Student: How can a binder cover exposed hydrophobic side chains while also satisfying the backbone groups and charges beside them? That is the problem at this site on a DUF2528 family protein from Pseudomonadota.

The target is: MKDTWKDWEITLEVNHDQLTVERATLINEYWSDSKWRLSEANQDVVMAVIKMAARQLVFAFLEIGGGTCNTTEAAGCWTRDNLHNQEGWGGTEGNEPFGWCGIRLLSADIEVDLDLEFQED

The starting nanobody is: QVQLVETGGGLVQPGGSLRLSCTASGYTISTYDNNWVRQAPGKGLEWLSGINSKNGKTYYVDSVKGRFTISRDNAKNTLYLQMNSLQPDDTAVYFCARAERMTFNVDGLDYWGQGTQVTVSS

A model of the two together, with the target as the first chain:
Amino acid sequence: MKDTWKDWEITLEVNHDQLTVERATLINEYWSDSKWRLSEANQDVVMAVIKMAARQLVFAFLEIGGGTCNTTEAAGCWTRDNLHNQEGWGGTEGNEPFGWCGIRLLSADIEVDLDLEFQED
Amino acid sequence: QVQLVETGGGLVQPGGSLRLSCTASGYTISTYDNNWVRQAPGKGLEWLSGINSKNGKTYYVDSVKGRFTISRDNAKNTLYLQMNSLQPDDTAVYFCARAERMTFNVDGLDYWGQGTQVTVSS
Repeated sequence: MKDTWKDWEITLEVNHDQLTVERATLINEYWSDSKWRLSEANQDVVMAVIKMAARQLVFAFLEIGGGTCNTTEAAGCWTRDNLHNQEGWGGTEGNEPFGWCGIRLLSADIEVDLDLEFQED
Repeated sequence: QVQLVETGGGLVQPGGSLRLSCTASGYTISTYDNNWVRQAPGKGLEWLSGINSKNGKTYYVDSVKGRFTISRDNAKNTLYLQMNSLQPDDTAVYFCARAERMTFNVDGLDYWGQGTQVTVSS
């Protein structure tokens, strides 16, 4: 019945020389529901894209049952594979560690927690 | 009791290949995340590669990507590291290690093998 997300902690770094309004608009419009994301971000498309990136990285951790990235190497590999090289994000070519999109993971500690009312043992 | 035993290390010339094996006992390797770590002389521990128990995907640090391949044989309860194009700076003791969740580093690895020496030298 109830699902708690208390420990999905993620820290991103954004290079705003790369994640311009123009690039953020291209990224946001590649994916469906772009107008909704803009509305939720008070028409700030850069913030909308930062939130998209965070969600995409968290989902990738949830698919492996949770995990952590607490070193520069691990966070870099995770960002490249689960964000930069995914469709619509522009790749890493010549822009390590931020990629074309100007966003990188600094750290994550993602757990999958379920409320005990669902009898999770 | 949980045990991990590495084999397959040795001396190899630059450009050569080796396959390391890690045989697990006391647990089923497919139910945990399995990892390879190395320690070069005078250096700290370096996480190299892992295989996720949930989706079977493999992960690598950039310095070995394309040269090293992690795999497992669930019937033999054995983890492998195929190492190609070896260079002198790959010289190290290589360990297999287990985790309940992927950490992509040495933290959270709860059981370790004793290690096997790999030496790449002319």

Tutor: All structures and binding effects here are predicted rather than measured. Numbering is sequential along each chain, not by an antibody scheme, and residues are the binder's unless assigned to the target.

Initially, N52 and K54 in CDR2 and M102 in CDR3 surround target I64, while Y59 in CDR2 rests on target W78. In CDR3, F104 touches both of those target residues, and R101 forms a salt bridge with target D109.

Student: Would the first step, D33->A/M102->F/V106->P, tighten or loosen the grip on the target?

Tutor: Loosen it, by prediction. M102 packs against target I64 and shares a backbone hydrogen bond with target T68, whereas D33 in CDR1 and V106 in CDR3 make no lasting contact. The variant has no reliable pose, so its contacts are unknown, though proline might restrict the loop.

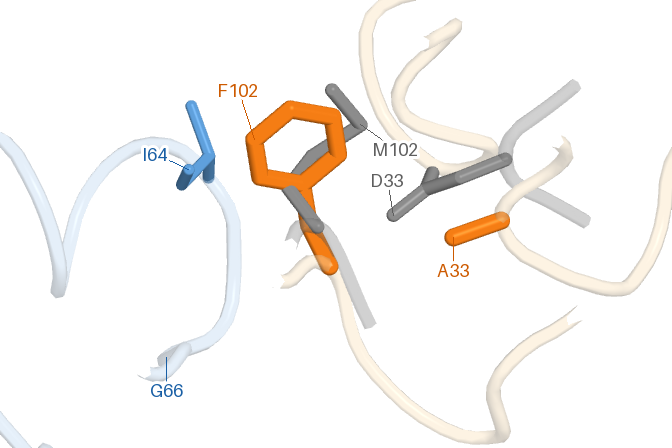
M102->F and D33->A are shown with target I64 and G66, with old side chains gray, new ones orange and target residues blue. Here and below, any dashes link polar atoms that lie close in one sampled model; some don't hold up in repeat predictions, and the text doesn't count them.

Student: Will N52->M/K54->Y/T103->S let the binder engage the target more strongly?

Tutor: No, less strongly, as modelled, and its placement is uncertain. Methionine cannot reproduce N52's hydrogen bond to the backbone of target I64, and tyrosine might crowd that patch. T103 in CDR3 only grazes target T68 beforehand.

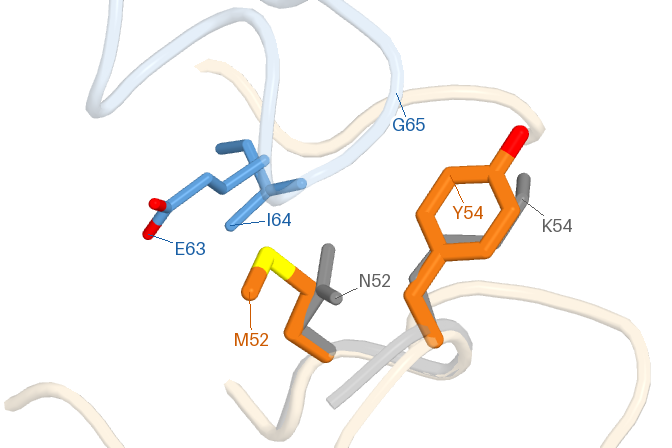
K54->Y and N52->M are overlaid on the earlier pose near target E63, I64 and G65.

Student: Does N55->G/E100->P/M102->F undermine what the running best already does well?

Tutor: Yes, it is predicted to, and no clear pose emerges. N55 in CDR2 merely brushes target I64, and E100 in CDR3 has no steady partner, so their contacts explain little. Glycine and proline may alter the loop shapes.

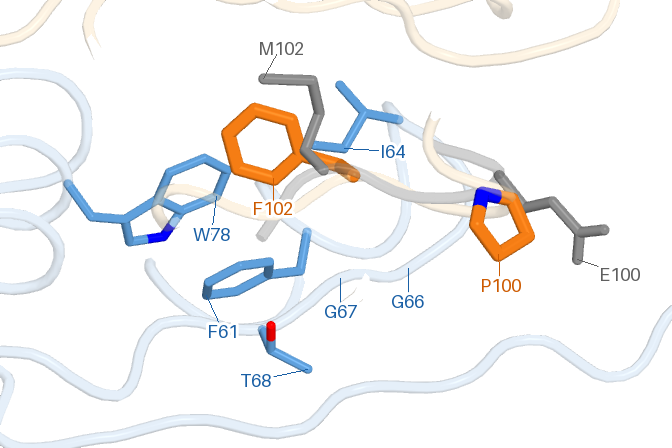
M102->F and E100->P appear with target I64, T68 and W78.

Student: Would M102->T/T103->W/N105->Y tighten or loosen the grip?

Tutor: Loosen it, the predictions say. Threonine has less reach toward target I64, and large rings replace CDR3 residues that only skim target T68, N70 and T71. Without a dependable pose, poor fit remains a guess.

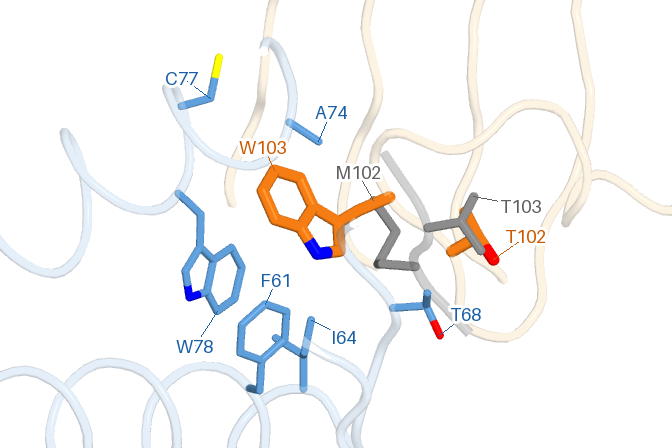
M102->T and T103->W appear with target I64, T68 and W78.

Student: Will R101->K/F104->L make the binder engage more strongly?

Tutor: No, weaker binding is expected, with no settled pose. Besides its salt bridge, R101 lies against target G66 and G67 and hydrogen-bonds to the backbone of target I110, which lysine may not manage. Leucine may cover target I64, C69, A74 and W78 less fully than the F104 ring.

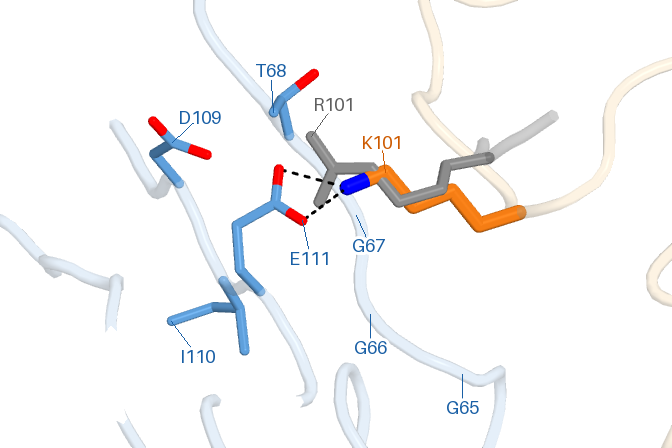
R101->K is shown with target G66, G67, D109 and I110.

Student: Does Y59->D/R101->S/M102->F undermine the running best?

Tutor: Yes, in the predictions. The new contacts are unresolved, but aspartate lacks the ring that meets target W78, and serine lacks the charge that pairs with target D109.

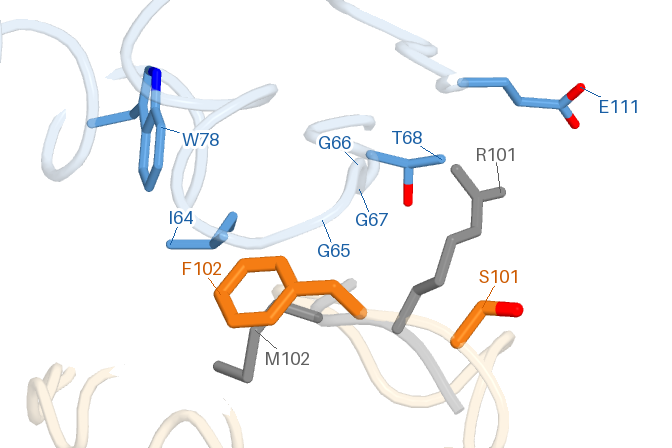
R101->S and M102->F are overlaid on the earlier pose near target I64, G66 and G67.

Student: Would N52->F/Y59->K/T103->D tighten or loosen the hold?

Tutor: Loosen it, as computed, leaving the pose in doubt. The amide bonded to the backbone of target I64 and the ring against target W78 both disappear, while a charge arrives near target T68. Any of these could matter.

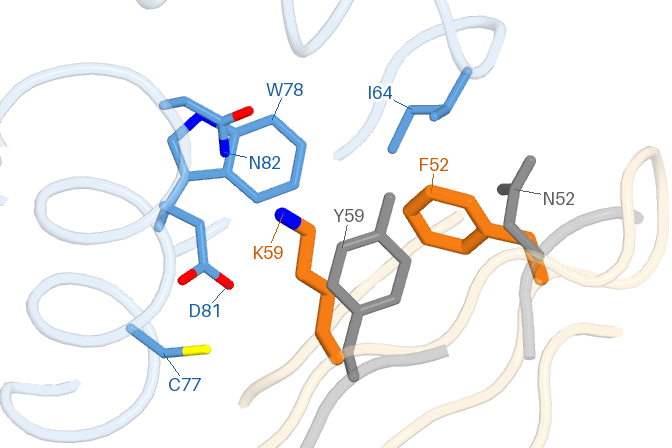
Y59->K and N52->F appear with target I64, W78 and D81.

Student: Will N52->L/T103->Q strengthen engagement?

Tutor: No, it is predicted to weaken, with no trustworthy pose. Leucine is close to asparagine in size, but its side chain cannot hydrogen-bond to target I64. Glutamine may also fit poorly beside target T68.

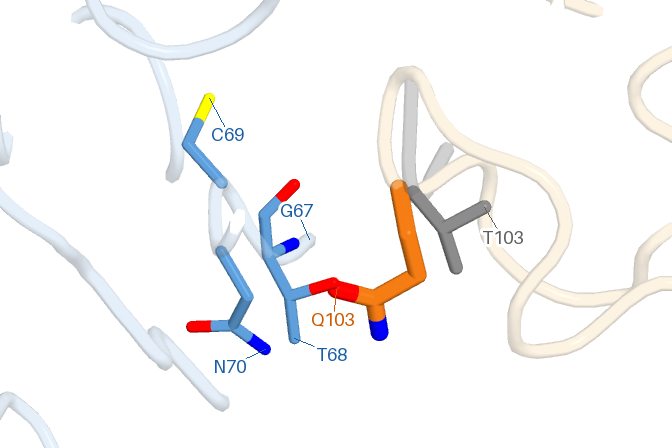
T103->Q is overlaid on the earlier pose near target T68, C69 and N70.

Student: Does M102->F/G108->D undermine what the running best does well?

Tutor: No, it builds on it in the predictions and replaces the starting design as the running best. F102 keeps the contacts with target I64 and T68 and also reaches target W78. D108 in CDR3 hydrogen-bonds to target T68, where glycine had no steady contact.

T103 and the F104 backbone also gain hydrogen bonds to target T68, and framework W47 meets target A74, although F104 leaves target I64. The loop may be better anchored, but neither substitution earns sole credit, and M102->F also occurs in earlier losing steps.

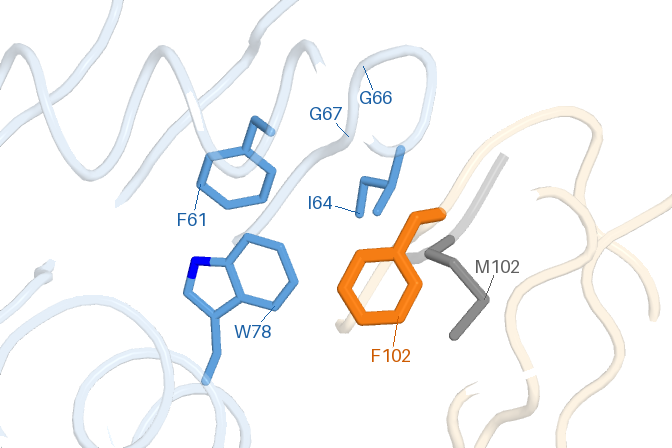
M102->F is shown with target F61, I64 and W78.

Student: From there, would Y59->R/F102->Y tighten or loosen the grip?

Tutor: Loosen it greatly, by prediction. Both original rings touch target W78. Arginine brings a charge to that hydrophobic patch and tyrosine a hydroxyl, either of which may be costly to bury, though there is no firm pose to check.

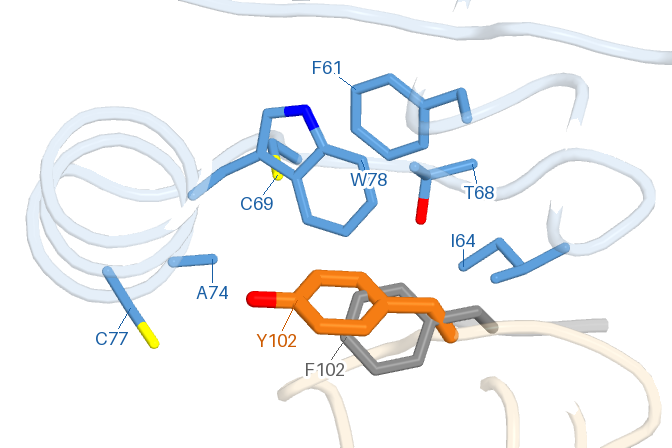
F102->Y is shown with target I64, T68 and W78.

Student: Will D33->A/K57->F/N105->S let the binder engage more strongly?

Tutor: Yes, far more strongly, as modelled, and all three substitutions carry forward. K57 in CDR2 has no steady contact, but F57 lies against target I64 and W78, plausibly shielding them from water. Nearby, N55 gains a hydrogen bond to the target backbone at I64, and Y59 does so at target C77 and W78.

S105 still touches target C69 and hydrogen-bonds to target N70, but gives up asparagine's contacts with target T68. F104 loses contact with target A75, and position 33 remains without a partner. The new ring is an appealing explanation, but its effect is not isolated.

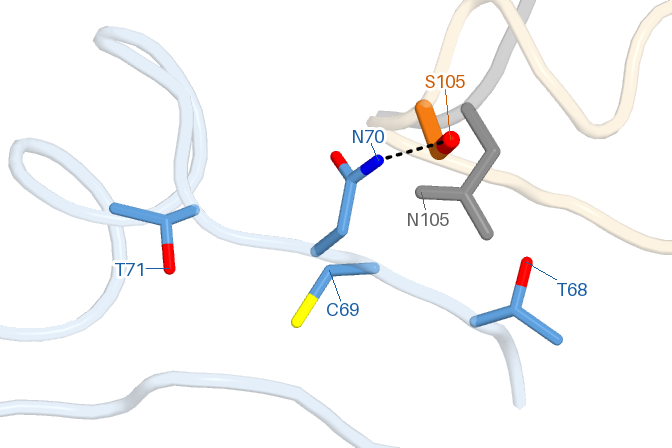
N105->S is shown with target T68, C69 and N70.

Student: Does F104->G/D108->L undermine this running best?

Tutor: Yes, severely, according to the predictions, and no convincing pose remains. Glycine removes the ring nestled among target F61, C69, A74 and W78, probably leaving a gap and a floppier loop. Leucine cannot supply D108's hydrogen bond to target T68.

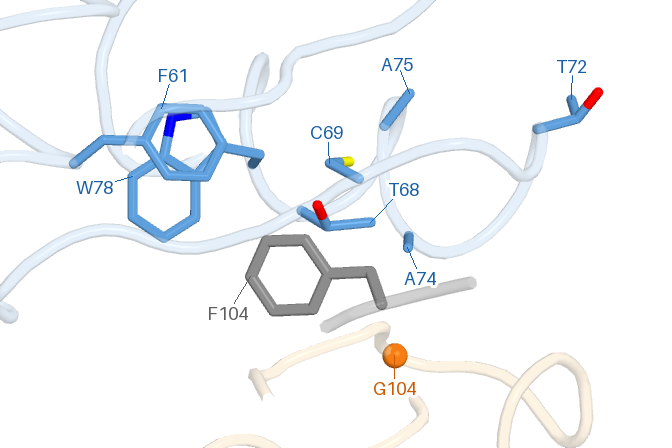
F104->G is shown with target F61, C69, A74 and W78.

Student: Would N55->D/Y59->S/T103->S tighten or loosen the hold?

Tutor: Loosen it sharply, as computed, with the pose unresolved. Y59 packs against target C77 and W78 and hydrogen-bonds to their backbones and to target D81, a span serine probably cannot match. Aspartate lacks N55's donor for the backbone of target I64, and S103 lacks threonine's methyl near target T68.

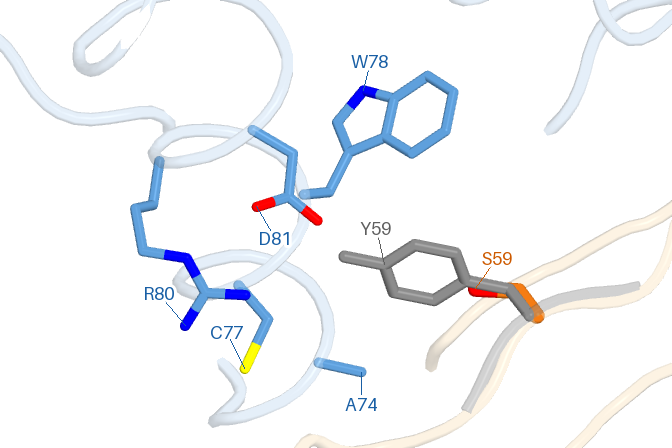
Y59->S is overlaid on the earlier pose near target C77, W78 and D81.

Student: Will Y59->M/S105->D give stronger engagement?

Tutor: No, weaker engagement is expected. M59 still packs against target C77 and W78 but loses tyrosine's hydrogen bonds, suggesting that packing is only part of its job. D105 retains a hydrogen bond to target N70, while D107 loses its own. F104 regains target A75 but loses a backbone hydrogen bond to target T72, so the cost could lie in either loop.

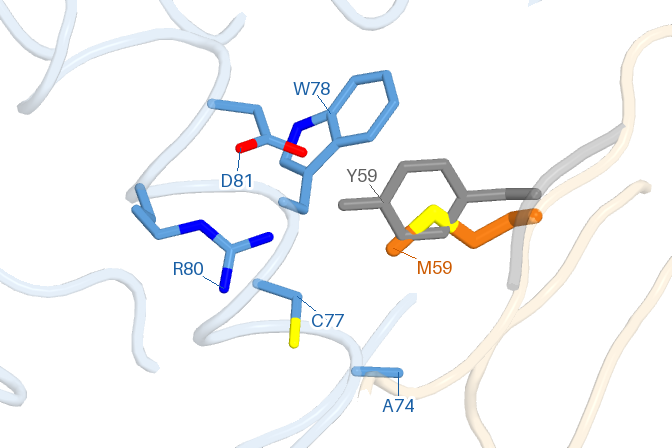
Y59->M is shown with target C77, W78 and D81.

Student: Does Y59->V/F102->Q/D108->S undermine the running best?

Tutor: Yes, the predicted loss is large, and the binder cannot be placed reliably. Valine lacks the ring and hydroxyl that engage the target helix, glutamine puts a polar group where F102 covers target I64, and serine may not reach target T68.

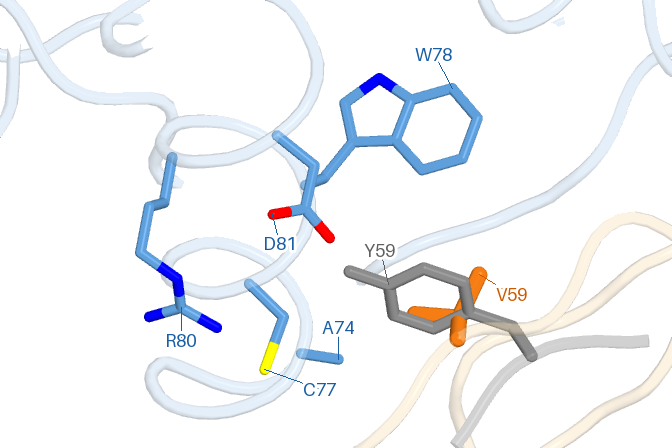
Y59->V is shown with target C77, W78 and D81.

Student: Would N55->L/F57->V/T103->S tighten or loosen the grip?

Tutor: Loosen it greatly, as modelled. L55 trades a hydrogen bond for packing against target I64, and V57 touches that residue but misses target W78. S103 keeps its hydrogen bonds to target T68 without threonine's packing. F104 picks up target A75 but loses its bond to target T72, and S105 leaves target C69. These losses may add up.

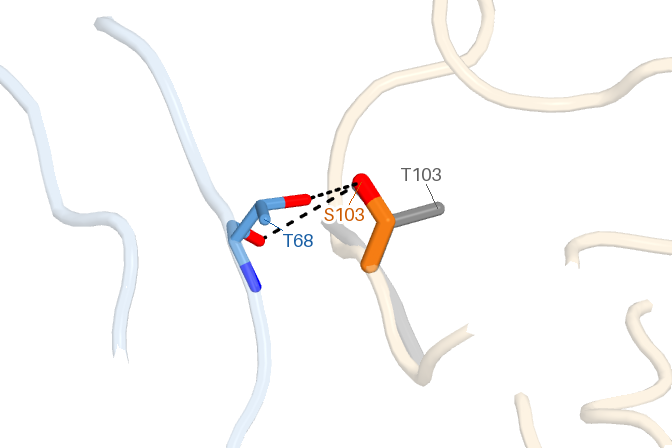
T103->S is shown beside target T68.

Student: Which design is best overall?

Tutor: The one carrying D33->A/K57->F/M102->F/N105->S/G108->D. It is predicted to bind far better than the start, with moderate confidence in its interface.

Its sequence is: QVQLVETGGGLVQPGGSLRLSCTASGYTISTYANNWVRQAPGKGLEWLSGINSKNGFTYYVDSVKGRFTISRDNAKNTLYLQMNSLQPDDTAVYFCARAERFTFSVDDLDYWGQGTQVTVSS

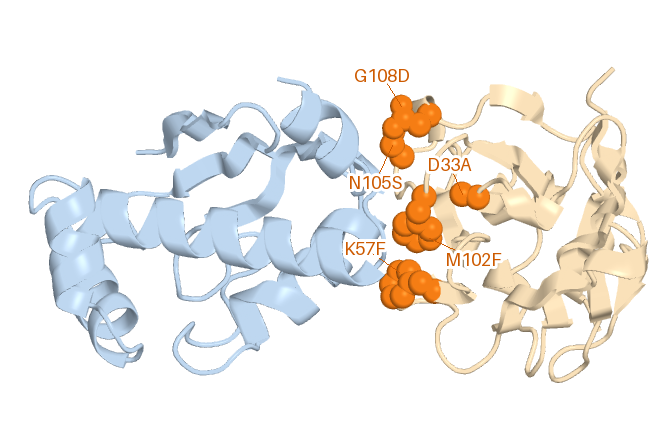
The whole final complex shows the target in pale blue, the binder in pale orange and the substituted side chains as orange spheres.

Student: So what does this target want from a binder?

Tutor: The predictions favor aromatic cover edged with hydrogen bonds. F57, F102 and F104 together cover the patch around target I64 and W78, while Y59 offers the target helix both a ring and a hydroxyl. The N52 and N55 amides meet the backbone of target I64. T103, D108 and the backbones of 102 and 104 hold target T68, and the small polar S105 and D107 meet target N70. R101 pairs with target D109, and framework D62 and K65 with target R80 and D81, respectively.

The predictions disfavor designs that replace Y59 or R101, remove the rings at 57 or 104, make 102 more polar, or give up the amides at 52 and 55 or the threonine at 103. Since every step combines substitutions, each of these preferences remains an inference.